Side-chain substitutions in a nanobody designed against bacterial ribonuclease P protein

The target is the bacterial ribonuclease P protein component, with the sequence: MKKQSYRKAQRITSSAGFKEIYQQGVWKSSRNFVTITCRNARGAGRLGITVSKKAGNAVRRNRIKRLIREFFRLNKALFPEGCDVIVMARKDMPQLSYPEVCRELTDLFERKDRT

The starting nanobody, numbered sequentially like the target, is: QVQLVESGGGLVQAGDSLRLSCAASGRTFSRYDMGWFRQALGKEREFVAVISSRDGSTYYTDSVKGRFTISRDNAKNTVYLQMNSLKPEDTAVYYCARANKNVYDYYDYEEAYNYWGQGTQVTVSS

Folding the sequences together gives this model.
Amino acid sequence: MKKQSYRKAQRITSSAGFKEIYQQGVWKSSRNFVTITCRNARGAGRLGITVSKKAGNAVRRNRIKRLIREFFRLNKALFPEGCDVIVMARKDMPQLSYPEVCRELTDLFERKDRT
Amino acid sequence: QVQLVESGGGLVQAGDSLRLSCAASGRTFSRYDMGWFRQALGKEREFVAVISSRDGSTYYTDSVKGRFTISRDNAKNTVYLQMNSLKPEDTAVYYCARANKNVYDYYDYEEAYNYWGQGTQVTVSS
Repeated sequence: MKKQSYRKAQRITSSAGFKEIYQQGVWKSSRNFVTITCRNARGAGRLGITVSKKAGNAVRRNRIKRLIREFFRLNKALFPEGCDVIVMARKDMPQLSYPEVCRELTDLFERKDRT
Repeated sequence: QVQLVESGGGLVQAGDSLRLSCAASGRTFSRYDMGWFRQALGKEREFVAVISSRDGSTYYTDSVKGRFTISRDNAKNTVYLQMNSLKPEDTAVYYCARANKNVYDYYDYEEAYNYWGQGTQVTVSS
């Protein structure tokens, strides 16, 4: 239970926090997602989620956020320790199933080299 | 620390050409990917073009492919956007942008760019 939760302290909550990660972080991309990973001084990992307004209406965007949060909650071992991570859902993304989200994000987090 | 200043905007007729310039401050201009974005009234800012610092590769949004050409002159710390066969749909404020790192296949995300110019207006009348 405790290792699979998504607590408030695990969220990136300010515009300044997002901006610093965009500026200092390491960017990786796939067909439908971008991840930005930035080491933080607090040691505990945090998650931020960005979904483009061009990815769909509010219902679609909230569904995408929910799927990414579920992935984070159930796959914390894939997330680098001591890092803040932003997951960006790309514009024009198709409606993905949860297994498709999991497959793509897992591949993205496990990639060692830039493409 | 870095300043980007666009110039060359103006009012033109459909079918005309226009060349935008973006002068960058600083001695390390040649190390950075440079891009152009535009924002039409009432719309979100959108990607137009990027030129890689690594190998000079260029990428364009679909609506401008074949009409616009991005180039750079590292000796003058300047990036250019040659805009041919202009259409009323090209009317926007055009912004120059610089990334602190290579933008690869996420070049169309404004979050990848750290410095922005003030913008220059391009207006294309029918």

All structures and effects on binding described here are computed by a model rather than measured.

The first candidate carries Y104R/Y109H in the binder's CDR3 loop. Y104 only grazes target R114 and T115, whereas Y109 rests against target M88 and R90 and hydrogen-bonds to the backbone of K91. The main point about this pair is that it is predicted to weaken the interaction greatly. The model finds no reliable placement for the binder. Histidine may cover M88 less well than tyrosine, and arginine adds positive charge near a basic target, but the two effects cannot be separated here. The starting design remains the parent sequence.

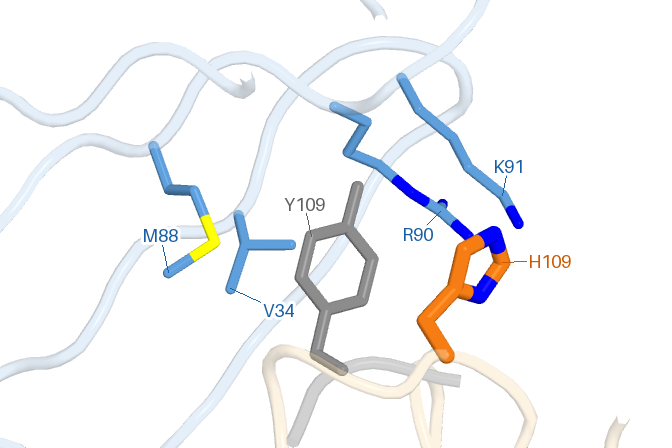
Y109H near target V34, M88, R90 and K91, with the old side chain in gray, the new one in orange and target residues in blue. The close-ups each come from a single predicted structure, whose polar contacts are dashed; the text goes by what most predictions agree on, which may be fewer bonds.

The next substitution is D108F, at a CDR3 aspartate that lies against target K91 and forms a salt bridge with it. For binding to the target, D108F is predicted to be detrimental, and it is set aside. No dependable complex emerges. The likely cause is that a bulky, uncharged ring cannot replace a carboxylate as the partner of a lysine.

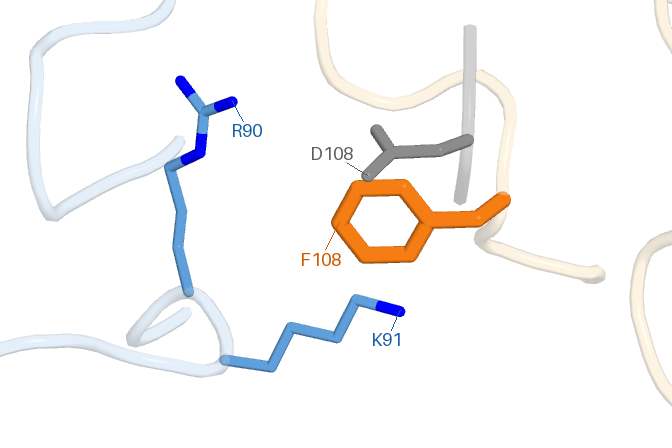
D108F with target R90 and K91.

D108E lengthens the same aspartate, the partner of target K91, by one methylene group. Built from the parent sequence, this variant is predicted to bind neither more strongly nor more weakly, and it is not retained. The glutamate forms its salt bridge with target R90 instead. Trading one basic partner for its neighbor appears to be an even exchange in this background.

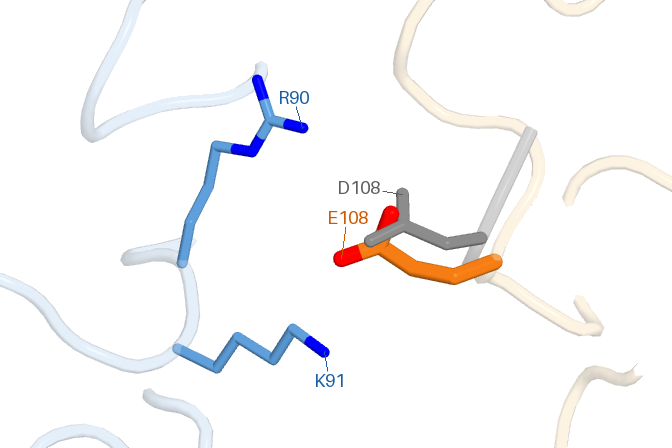
D108E beside target R90 and K91.

K101R/Y109I alters CDR3 at K101, which lies against target W27, and at Y109, which contacts target M88, R90 and the K91 backbone. This candidate is a predicted improvement and becomes the parent sequence. R101 keeps the W27 contact and adds hydrogen bonds to the backbone of target Y22 and Q23. I109 gives up R90 and K91 and settles against W27 and M88. A guanidinium group is well suited to donating hydrogen bonds to backbone carbonyls, and a branched hydrocarbon suits the nonpolar tryptophan and methionine. Either substitution, or both, could account for the gain.

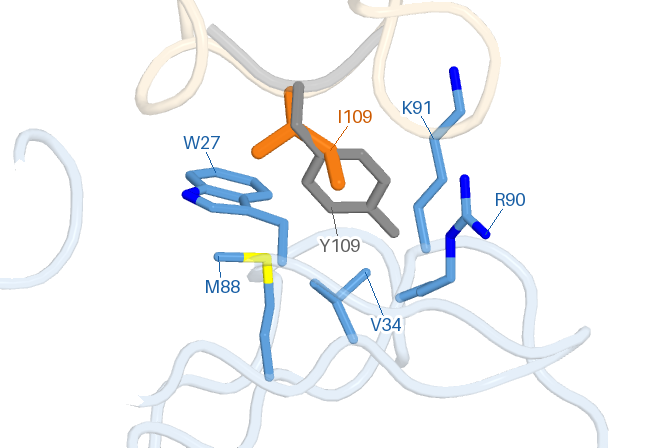
Y109I among target W27, V34, M88, R90 and K91.

D108E is now made in the new parent sequence, where D108 still touches target K91 and pairs with its charge. With this substitution, the binder is expected to grip the target better, and it is carried forward. E108 again bridges to target R90. In addition, binder Y104 gains a hydrogen bond to the backbone of target T115, and binder I109 reaches target V34. The longer acid may fit better once Y109 no longer lies against R90, which would explain why the same substitution fares differently in the two backgrounds.

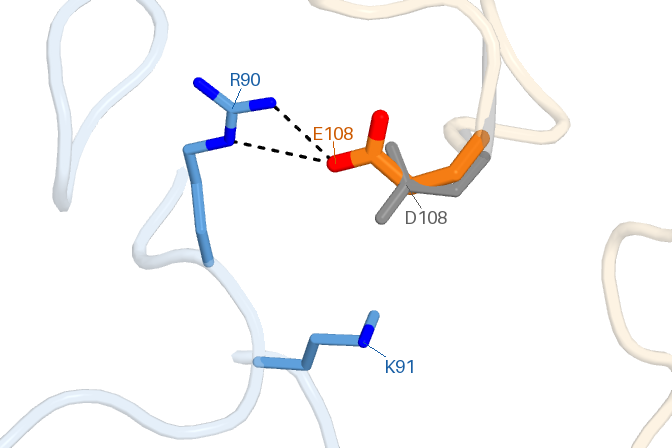
D108E and target R90 and K91.

E111N replaces a CDR3 glutamate that leans on target Y22. What matters about E111N is that it sharply weakens the predicted interaction, so the parent sequence stands. The binder can no longer be positioned with confidence. Asparagine is both shorter and neutral, so it may fall short of Y22 or forfeit a general attraction to the basic target. The Y22 contact alone does not explain so large an effect.

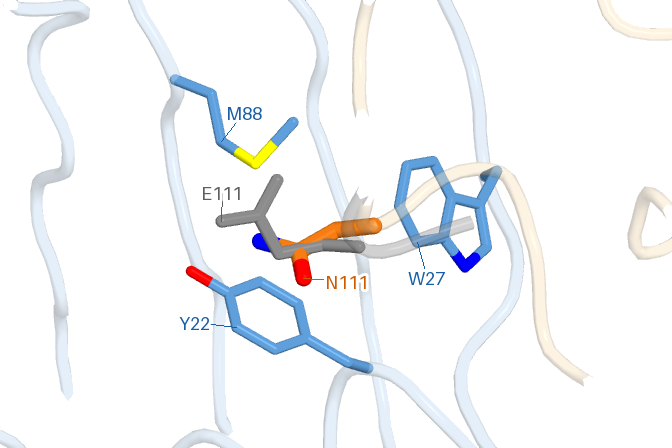
E111N with target Y22, W27 and M88.

Y106F removes the hydroxyl from a CDR3 tyrosine that sits against target W27. Its computed effect on binding is neutral, and the tyrosine is kept. F106 makes the same contact with W27, which suggests that the aromatic ring does the work at this position and the hydroxyl adds little.

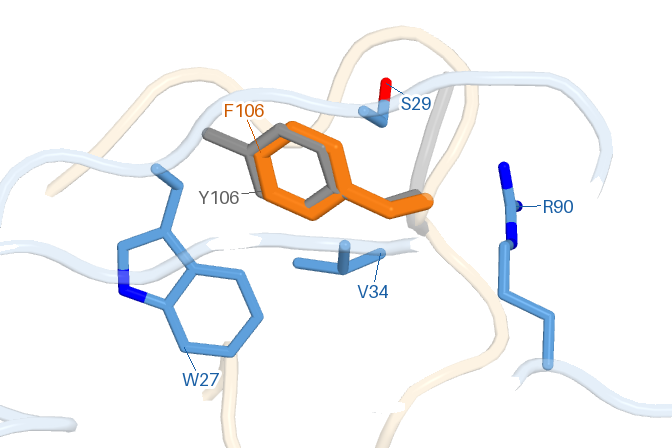
Y106F near target W27, S29, V34 and R90.

A112M enlarges a small CDR3 side chain that also touches target W27. Derived from the parent sequence, the A112M variant is predicted to be by far the weaker binder and is discarded. It yields no trustworthy binding geometry. Although methionine is chemically compatible with tryptophan, the space here probably holds little more than a methyl group, and a longer chain would push the loop away.

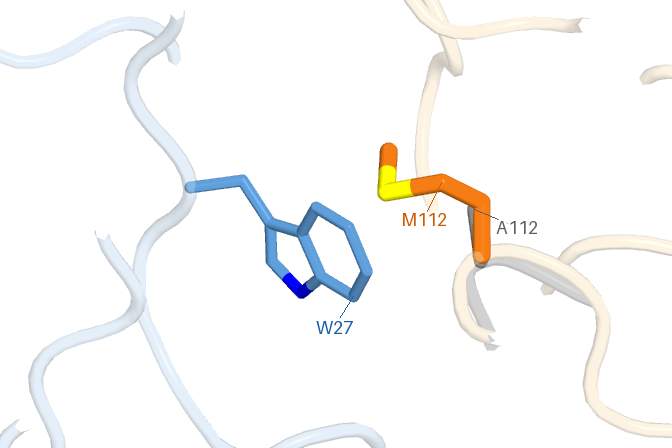
A112M laid onto the pose of the parent sequence, beside target W27.

The following candidate is D105Q/Y106F. Binder D105 hydrogen-bonds to target S29, makes a backbone hydrogen bond with R90 and forms a salt bridge with R114, while Y106 rests on target W27. The prediction is a regression from the parent sequence, which is retained. Q105 only brushes S29, although F106 spreads across target W27, K28, S29 and V34. Binder Y104 loses its contacts with target R114 and T115, and binder E108 loses its salt bridge with R90. Since Y106F alone is neutral, D105Q is the more likely cause, presumably because a longer, uncharged amide cannot sustain the aspartate's polar network.

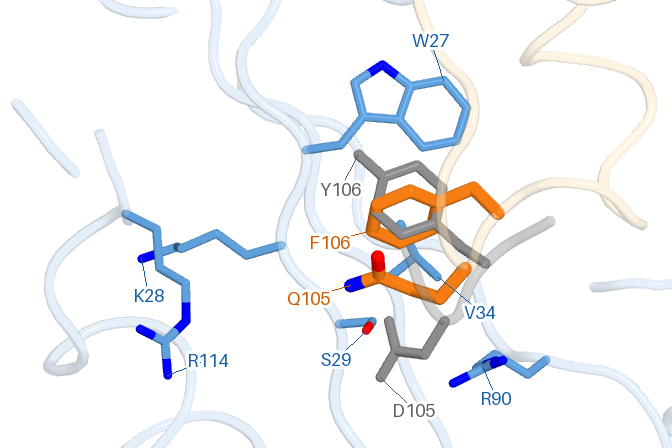
D105Q/Y106F among target W27, K28, S29, V34, R90 and R114.

D105L/E108Q changes two CDR3 acids at once: D105, which engages target S29, R90 and R114, and E108, which bridges to R90. With these substitutions, the modelled grip on the target is much worse, and neither is kept. No credible complex is obtained. Neither leucine nor glutamine can form a salt bridge, so target R90 and R114 probably lose their charge partners together, though the share of each substitution is unknown.

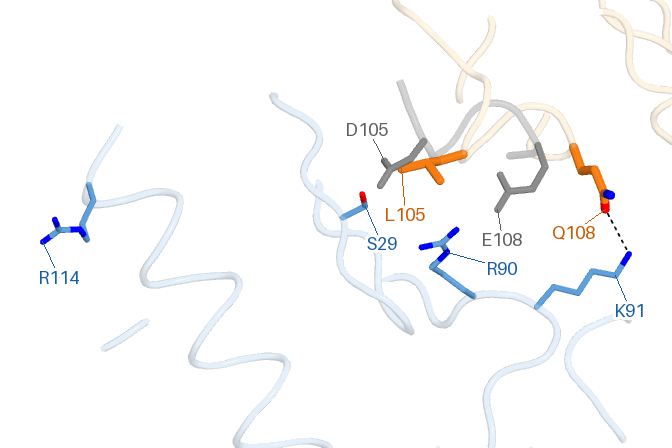
D105L/E108Q with target S29, R90, K91 and R114.

I109Q/E111Q places amides at binder I109, which nestles against target W27, V34 and M88, and at binder E111, which touches target Y22. The essential result is that the pair greatly weakens predicted binding, leaving the parent sequence unchanged. The placement of the binder becomes uncertain. Q109 would put a polar group on a nonpolar patch, and Q111 keeps the length of glutamate without its charge. The outcome is consistent with a need for charge at 111, as is that of E111N, but I109Q could equally be responsible.

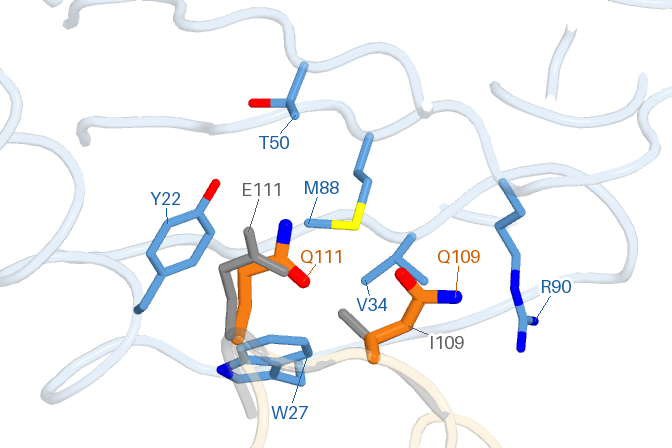
I109Q/E111Q laid onto the pose of the parent sequence, with target Y22, W27, V34, T50, M88 and R90.

Y106K exchanges the binder ring that lies on target W27 for a flexible, positively charged chain. For binding to the target, it is predicted to be highly detrimental and is not adopted. The model settles on no convincing arrangement. Given that phenylalanine is tolerated here, the likely causes are the loss of a flat aromatic surface and the arrival of a positive charge near target R90.

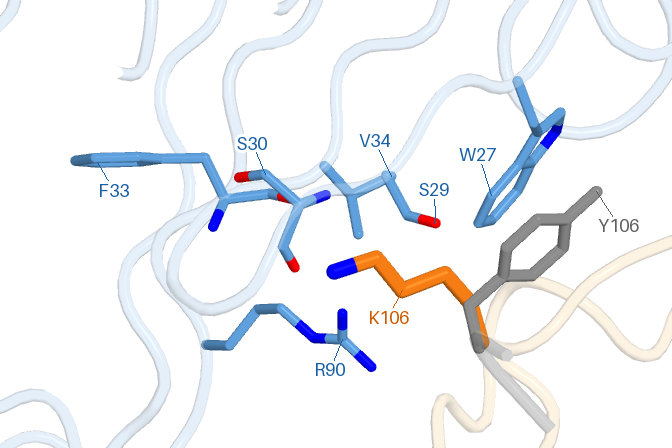
Y106K laid onto the pose of the parent sequence, near target W27, S29, S30, F33, V34 and R90.

D105N converts the binder aspartate that engages target S29, R90 and R114 into an amide of nearly the same shape. This variant is the weaker predicted binder of the two, so the parent sequence stays. N105 makes only glancing contact with S29 and R90, and the salt bridge with R114 is gone. Binder Y104 also lets go of target R114 and T115, and binder I109 of target W27. Because size hardly changes, the carboxylate itself appears to help hold the loop in position, in keeping with the glutamine and leucine variants.

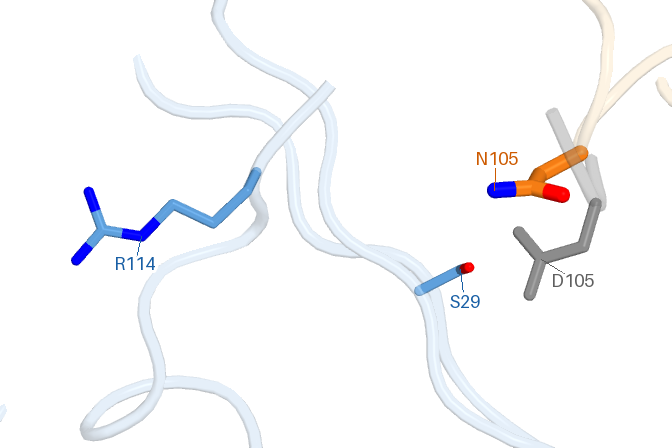
D105N with target S29 and R114.

Y104R/Y107P alters CDR3 at Y104, which lies against target R114 and hydrogen-bonds to the T115 backbone, and at Y107, which has no persistent target contact. The candidate is computed to be an improvement and takes over as the parent sequence. Neither new residue touches the target consistently. Binder E108 gains contact with target K91, while binder D105 loses its hydrogen bond to S29. These contacts do not explain the gain. Proline may stiffen the loop in a favorable shape, but neither substitution is tested alone. The tolerance of R104 here does suggest that Y109H was the greater liability in the first candidate, although the backgrounds differ.

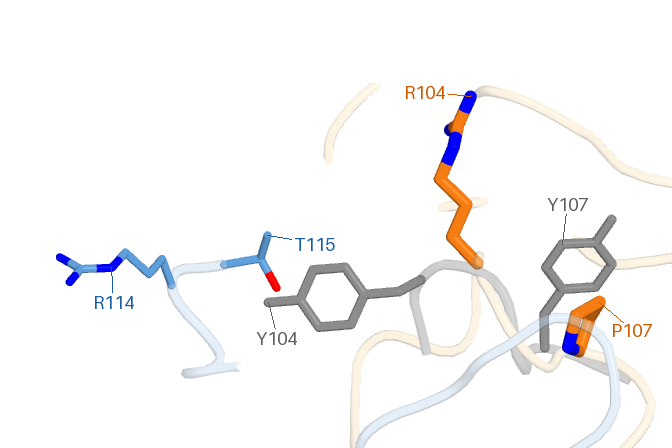
Y104R/Y107P with target R114 and T115.

S52I lies in CDR2, where the serine makes no lasting contact with the target. With S52I, the binder is predicted to hold the target about as well as before, and the serine is retained. I52 likewise stays clear of the target. Elsewhere, binder R101 gains a hydrogen bond to the backbone of target G25, and framework residue E44 no longer rests against target K53. The position is probably too far from the interface to matter much.

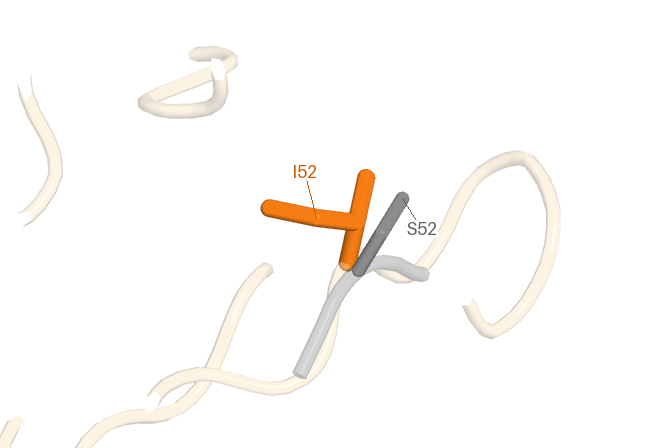
S52I, with no target residue close enough to be drawn.

Y106E/E108P replaces binder Y106, which now covers target W27, S29 and V34, and binder E108, which bridges to target R90 and touches K91. The point to note is that this combination severely weakens the predicted interaction, and it is dropped. No well-defined complex results. Glutamate would place a charge on a largely nonpolar surface, while proline removes the salt bridge and restricts the backbone. Each is a plausible cause, given the earlier losses with Y106K and D108F.

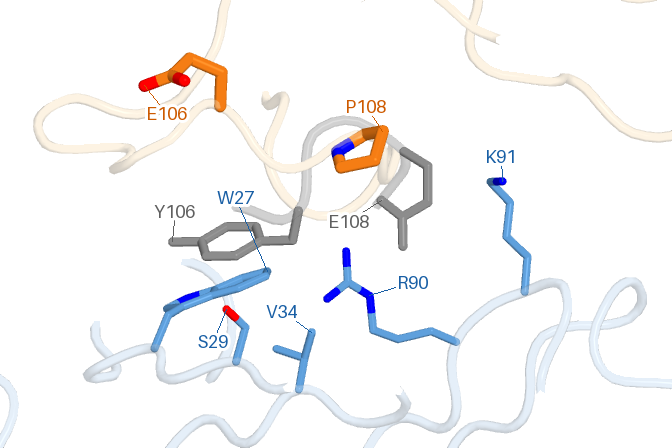
Y106E/E108P laid onto the pose of the parent sequence, with target W27, S29, V34, R90 and K91.

The best design overall carries K101R/Y104R/Y107P/D108E/Y109I. It is predicted to bind far better than the starting nanobody, although confidence in its modelled interface is only moderate. Its sequence is: QVQLVESGGGLVQAGDSLRLSCAASGRTFSRYDMGWFRQALGKEREFVAVISSRDGSTYYTDSVKGRFTISRDNAKNTVYLQMNSLKPEDTAVYYCARANRNVRDYPEIEEAYNYWGQGTQVTVSS

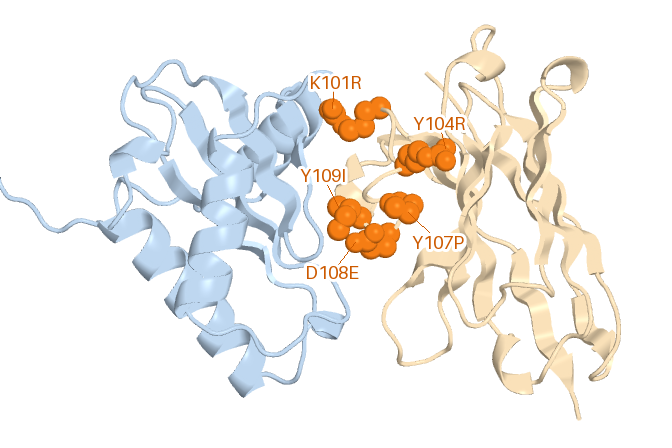
The whole final complex, with the target in pale blue, the binder in pale orange and the side chains that differ from the start as orange spheres.

The predictions favor a binder whose CDR3 covers the strand residues W27, V34 and M88 of the target and offers acids to the basic residues nearby. Around W27, they favor an aromatic ring at binder position 106, either tyrosine or phenylalanine, and a small residue at 112. Isoleucine at 109 and arginine at 101, which also reaches the target backbone at Y22 and Q23, are favored as a pair. The preferred acids are aspartate at 105, glutamate at 108 facing target R90 and K91, and glutamate at 111 against target Y22 and M88. Framework E44 and E46 form salt bridges with target K53 and K54, but their importance is untested. Arginine at 104 and proline at 107 are favored together without steady target contact, and position 52 appears permissive. The changes the predictions argue against are removing the negative charge at 105, 108 or 111, placing a charged residue at 106, enlarging 112 and, less certainly, substituting histidine or glutamine at 109.